# Side-chain swaps in an antibody Fv designed against a DUF739 family protein

The target, a DUF739 family protein: MSFDYSKLLGRIIEKYGSQQEFAKAMSLSEKILSEKLNSKAYWKQKDIDKAVELLDIDREKIGIYFFNKKVQKV

The starting Fv: VH: QVQLVQSGAEVKKPGSSVKVSCKASGYTFTSYAMNWVRQAPGQGLEWMGRVVIRFDTTDYAEKFKKRVTITADKSTSTAYMELSSLRSEDTAVYYCARRLSPDSTLAYWGQGTLVTVSS VL: EIVLTQSPDFQSVTPKEKVTITCSANSAIHSLYWYQQKPDQSPKLWVHGTSNLESGVPSRFSGSGSGTDFTLTINSLEAEDAATYYCHHSIKLPLTFGGGTKVEIK

This is the structural model for those sequences.
């Protein structure tokens, strides 16, 4: 199962201008951030907690940014 | 009763530094970033930067990035803004400010600290 | 960086008359804020979400707009409304403000 991070990426670009700048703010490498956004690495609970605060995301909206399941063609 | 109480007015010489404090009360200090905004006499509002206190992450406006340092002391619930290499155009009222809520904007403001830079 | 341009810089208005303040953004934004500031006071959040008045704000104020063009209106100016008004966005970093519009009673 993979998640659709397109809305999260849009918020990252909106607030920080680039994945590179957001990775710096998260204290993550660009590679690790890219892997998380492509479902190649897990988001730890504390990474979600930090991202939500940096991006000014209301906590009731965490689901639409981090747990949006990809639509499957069936 | 969110309250932000700032340090008193300061008079500084060009080339020196100033450090303004902002003591927070009435809420969990680490749950919100602290922002700094300045206003030169007769001029508009200018966002300088913020500290995301839980994670010690700072974001600075490009104009100030080389001269401003924003910090927070969790033990005293106090945020600080230090501006170095002061010039006469840095004469302004400096405010600390906190968001109303995550998806809103700055609603709780300190009383302001006048910093006068004179030769 | 999102630049907000307010117009006019200054208005002197007869009591009970309508005041209109505009704010233009250099790129589309989905939400705009307005502040009221009186001399020697901190700014007060006045309107959020483009059109939602903060608690205690008189109903003679209204906010509107979308995309890049936004308006704050005072339908019938009262003496206590004399102040400087700033538009503001909190969409992306850096946060920015309009240049301000000073409203005076004629």

The site included two helical stretches of the target, around K15 and E53, and a loop bearing the acidic D56 and D58. Antibody residues are labeled heavy or light and numbered sequentially along each chain; unlabeled residues belong to the target. All structures and effects on binding were computed, not measured. Each variant was compared with the parent sequence, the best design up to that point.

## 1. Heavy F55→I and light H30→Y

Heavy F55 lay against D49, K50 and E53, while light H30 grazed E14. The swaps were predicted to destabilize the complex severely, and no reliable pose emerged. Isoleucine may have covered the helix less well than a flat ring, though either swap could have been responsible.

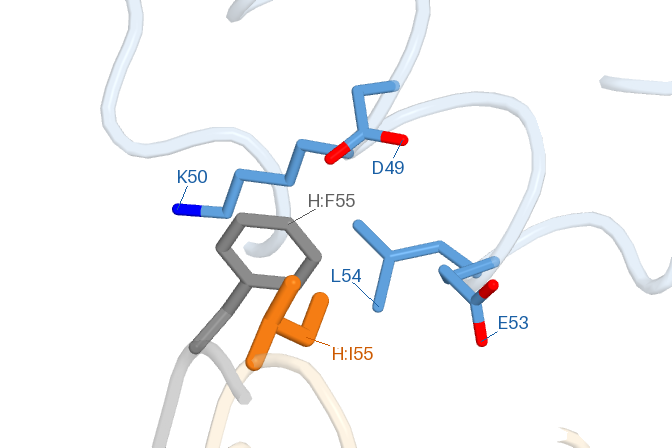
Heavy F55→I beside target D49, K50, E53 and L54, with the old side chain gray, the new one orange and target residues blue. Dashes in these pictures mark polar contacts in a single prediction; a bond that most other predictions lack is treated as absent in the text.

## 2. Heavy D103→E

Heavy D103 formed a salt bridge with K61, close to the like-charged D58. Lengthening it by one methylene was predicted to destabilize the complex greatly. The antibody could not be placed with confidence, so no contacts explained the loss.

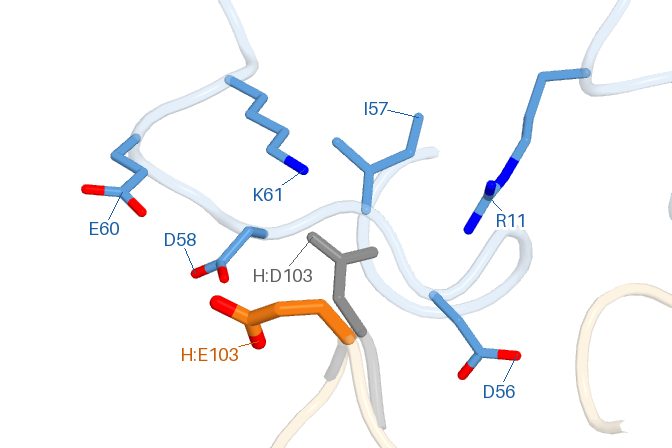
Heavy D103→E, overlaid on the parent pose near target R11, D58 and K61.

## 3. Heavy T30→S and heavy R54→G

Heavy T30 had no consistent contact, whereas heavy R54 formed salt bridges with D49 and E53, near the positive R59. Strong destabilization was predicted, with no dependable pose. Glycine could make neither bridge, a plausible cause that was not tested alone.

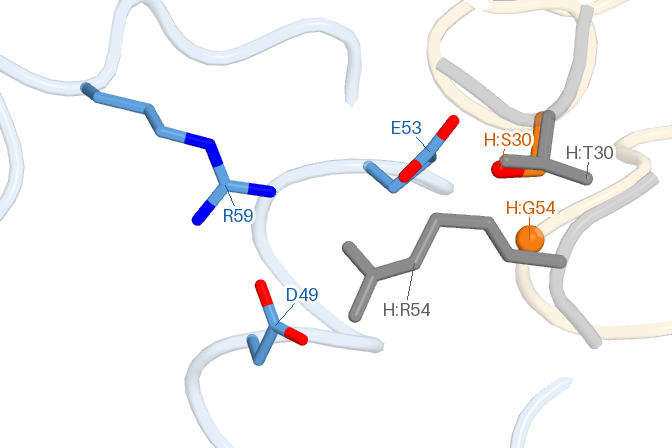
Heavy R54→G and T30→S, overlaid on the parent pose with target D49, E53 and R59.

## 4. Heavy R54→P and heavy P102→E

Heavy R54 paired with D49 and E53, and heavy P102 rested against D58. Together the swaps were predicted to destabilize the complex sharply, leaving its geometry uncertain. Removing a positive charge and adding a negative one probably suited this acidic patch poorly.

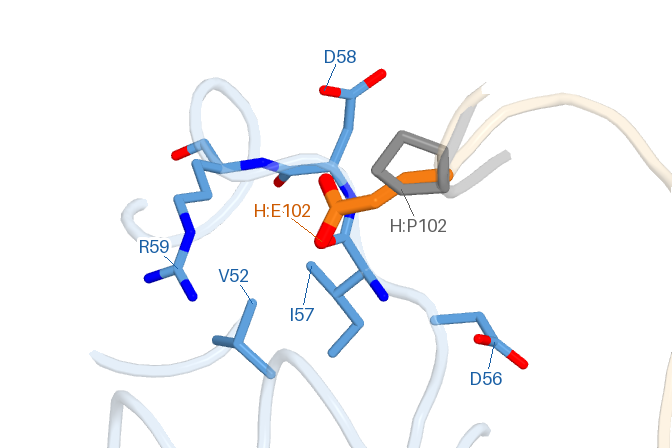
Heavy P102→E, overlaid on the parent pose near target D56, D58 and R59.

## 5. Heavy D59→M and light L93→I

Both original residues touched Y16. Heavy D59 also hydrogen-bonded to it, and light L93 shared a backbone hydrogen bond with K15. Predicted stability was essentially unchanged, and the parent sequence was retained. Methionine lay against Y16 without the hydrogen bond, while isoleucine kept only the backbone bond, suggesting that these contacts with Y16 allowed some latitude.

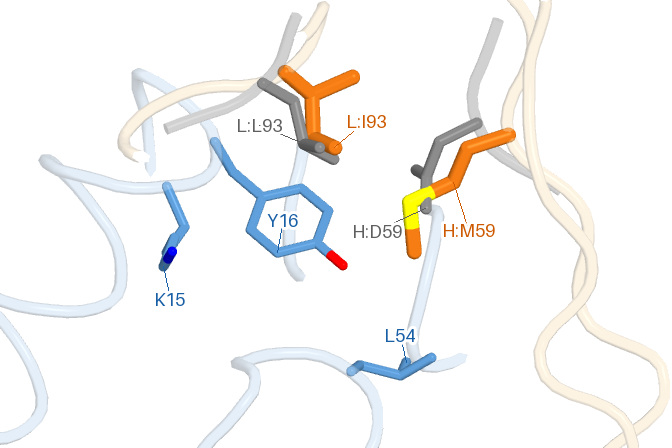
Light L93→I and heavy D59→M with target K15, Y16 and L54.

## 6. Heavy A33→T and light S90→G

Heavy A33 made no lasting contact, and the backbone of light S90 hydrogen-bonded to K15. The prediction was a much less stable complex with no trustworthy pose. Glycine retains the backbone bonding groups, but its flexibility may have loosened the light chain's CDR3 loop.

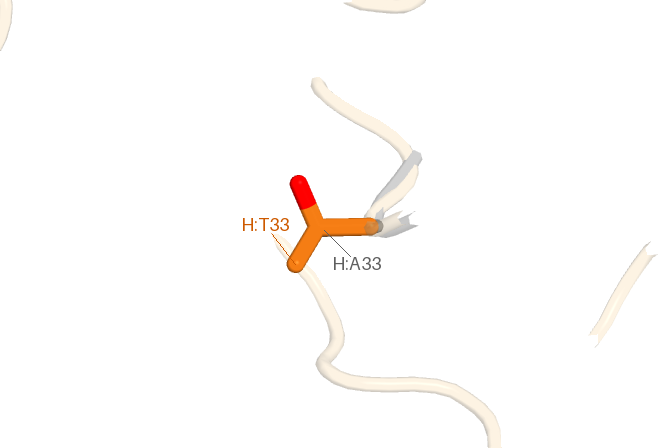
Heavy A33→T, overlaid on the parent pose, with no target residue near enough to draw.

## 7. Heavy Y32→W and light S90→G

Heavy Y32 had no regular partner on the target, while light S90 made its backbone bond to K15. This pair was also predicted to destabilize the complex severely, and gave no reliable pose. The recurrence cast suspicion on the shared glycine without isolating it.

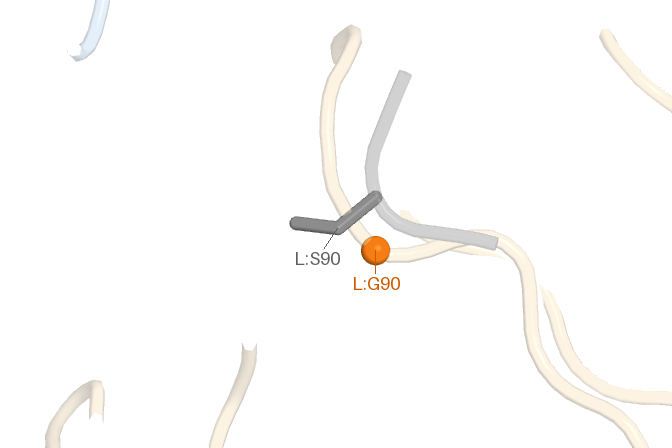
Light S90→G, overlaid on the parent pose, with no target residue in drawing range.

## 8. Heavy R99→K

Heavy R99 pressed against D56 and formed a salt bridge with it, close to the positive K15. Lysine was predicted to stabilize the complex, and this variant became the parent sequence. The bridge and the nearby like charge remained, but the packing disappeared. A slimmer cation may have fitted more easily, although the contacts alone did not explain the gain.

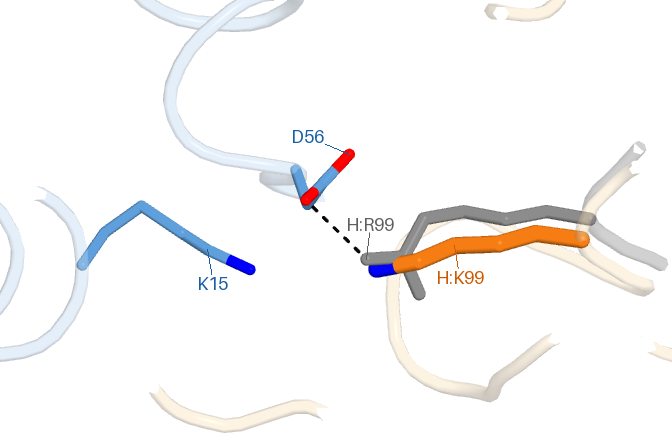
Heavy R99→K beside target K15 and D56.

## 9. Heavy A33→S and light L95→Y

Neither original residue touched the target consistently. The swaps were predicted to stabilize the complex, and both were carried forward. Heavy S33 still lacked a steady contact, but light Y95 hydrogen-bonded to K15 and D56, and light K92 gained a bond to the I13 backbone. Tyrosine's long reach and hydroxyl probably helped, since that group can both donate and accept hydrogen bonds, but a contribution from serine could not be excluded.

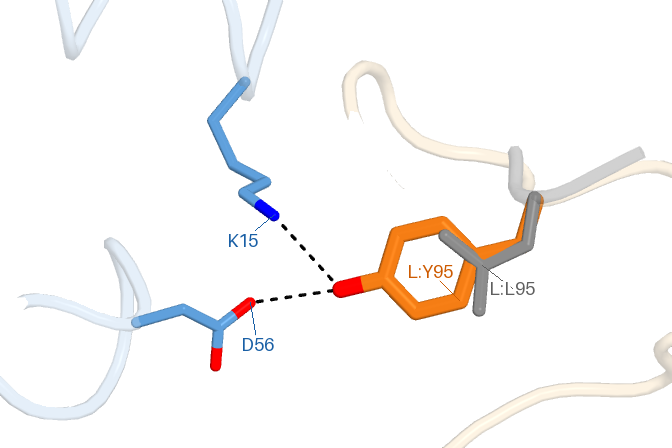
Light L95→Y beside target K15 and D56.

## 10. Heavy D103→E and light S90→D

Heavy D103 now formed salt bridges with R11 and K61 and bonded to D58 through its backbone; light S90 still bonded to K15. A large destabilization of the complex was predicted. The antibody adopted a different pose, with heavy E103 against I64 and light D90 paired with K61. The added carboxylate may have favored this rearrangement.

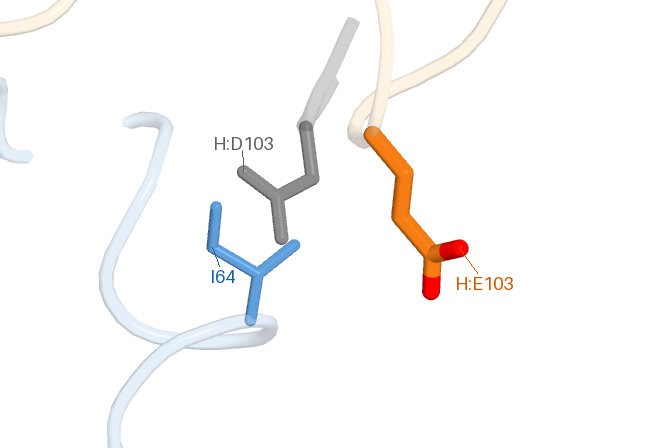
Heavy D103→E near target I64, with the parent overlaid on the variant's pose.

## 11. Heavy R54→I and heavy F55→L

Heavy R54 bridged to D49 and E53, and heavy F55 covered both, along with K50. Replacing them was predicted to destabilize the complex greatly, and no credible pose was found. The aliphatic side chains supplied neither charge nor ring, so hydrophobicity alone seemed insufficient for this helix.

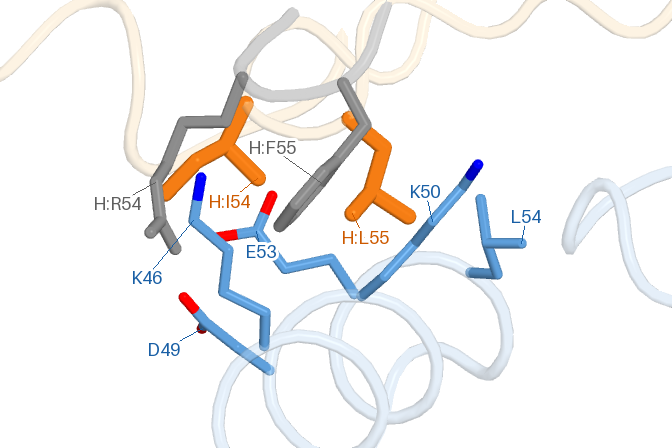
Heavy F55→L and R54→I, overlaid on the parent pose near target D49, K50 and E53.

## 12. Heavy F55→M and light I91→T

Heavy F55 lay across D49, K50 and E53, while light I91 touched E14 and bonded through its backbone to K15. The modeled complex was strongly destabilized and its pose uncertain. Flexible methionine and small, polar threonine could each have weakened packing.

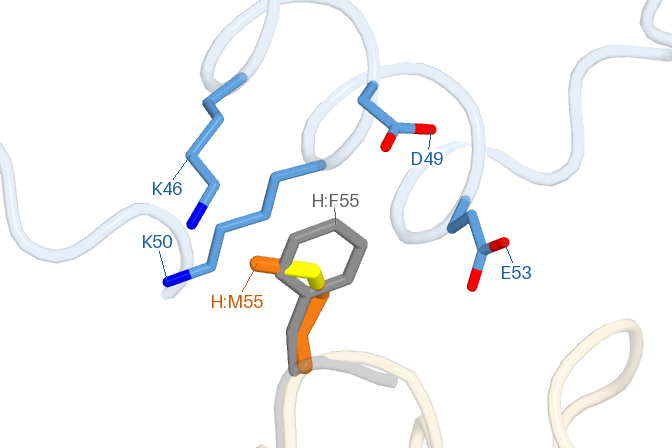
Heavy F55→M, overlaid on the parent pose near target K46, D49, K50 and E53.

## 13. Heavy T57→K and light I91→T

Heavy T57 nestled against A25 and L54, and light I91 engaged E14 and K15. Severe destabilization was again predicted. In an altered pose, heavy K57 met G17 and light T91 had no persistent contact. A long, charged side chain probably fitted the nonpolar patch badly, though the light swap was also suspect.

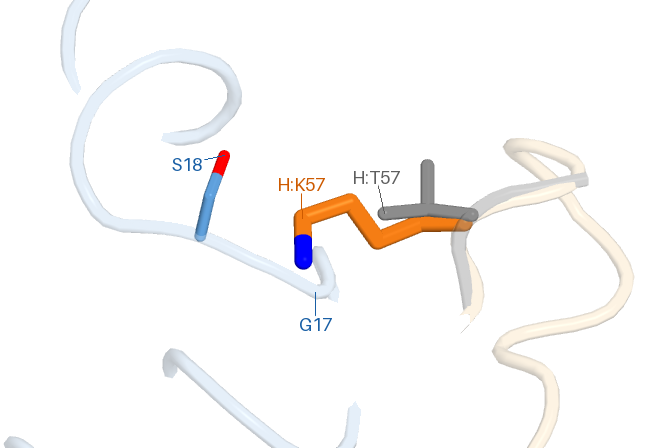
Heavy T57→K near target G17 and S18, with the parent overlaid on the variant's pose.

## 14. Heavy T57→V and heavy D103→E

Heavy T57 touched A25 and L54, while heavy D103 engaged R11, K61 and D58. These swaps were predicted to stabilize the complex, and both entered the parent sequence. Heavy V57 touched only L54, plausibly a good match for its nonpolar side chain. Heavy E103 kept both salt bridges, hydrogen-bonded to the D58 backbone and packed against D58 and K61. Because glutamate had fared badly in variants 2 and 10, any benefit from its reach apparently depended on the surrounding sequence.

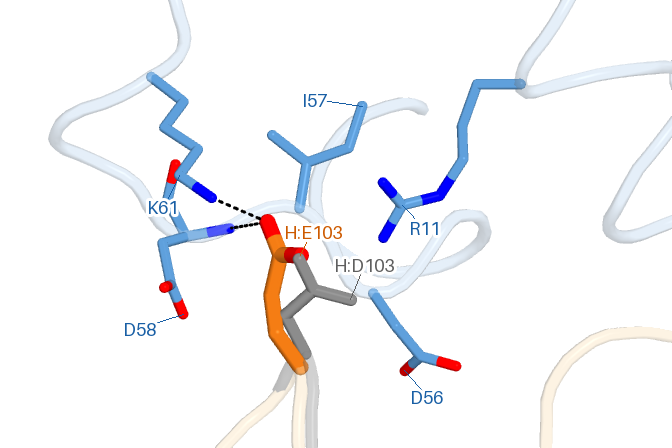
Heavy D103→E among target R11, D58 and K61.

## 15. Heavy D59→I and heavy P102→K

Heavy D59 touched and hydrogen-bonded to Y16, and heavy P102 now rested on D56. The pair was predicted to destabilize the complex and was not kept. Heavy I59 only brushed Y16. Heavy K102 still touched D56 and gained a salt bridge with E53, but heavy E103 lost its packing and light K92 its bond to I13. Proline's rigidity may have positioned the neighboring glutamate, and poorer coverage of Y16 may also have mattered.

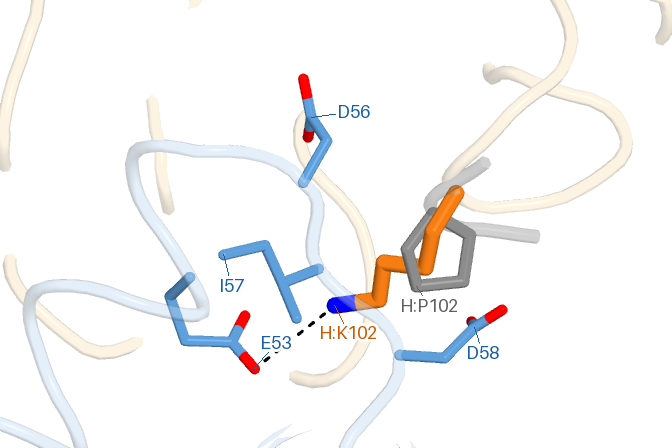
Heavy P102→K near target E53, D56 and D58.

## What the predictions favored

The best design was variant 14: VH: QVQLVQSGAEVKKPGSSVKVSCKASGYTFTSYSMNWVRQAPGQGLEWMGRVVIRFDVTDYAEKFKKRVTITADKSTSTAYMELSSLRSEDTAVYYCARKLSPESTLAYWGQGTLVTVSS VL: EIVLTQSPDFQSVTPKEKVTITCSANSAIHSLYWYQQKPDQSPKLWVHGTSNLESGVPSRFSGSGSGTDFTLTINSLEAEDAATYYCHHSIKLPYTFGGGTKVEIK

It carried heavy A33→S, T57→V, R99→K and D103→E, plus light L95→Y, and its complex was predicted to be far more stable than the starting one.

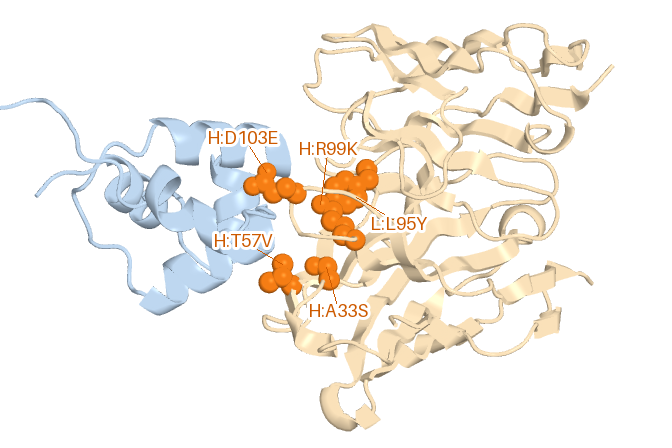
The final complex, with the target pale blue, the antibody pale orange and the changed side chains as orange spheres.

The predictions favored surrounding D56 with cations and hydrogen-bond donors: heavy R50, lysine over arginine at heavy 99, and light Y95. The helix bearing D49 and E53 was best served by positive heavy R54 and aromatic heavy F55, with small nonpolar heavy V52 and V57 against L54. Light residues 90 to 93 held I13 through Y16 by packing and hydrogen bonds, many involving backbone atoms. Heavy 59 appeared to need contact with Y16, and an acid at heavy 103 paired with R11 and K61, with glutamate favored only in the final background.

The predictions argued against variants that removed heavy R54, F55 or P102, or introduced lysine at heavy 57, glycine or aspartate at light 90, or threonine at light 91. All of these swaps were tested in pairs, so their individual costs remained inferences.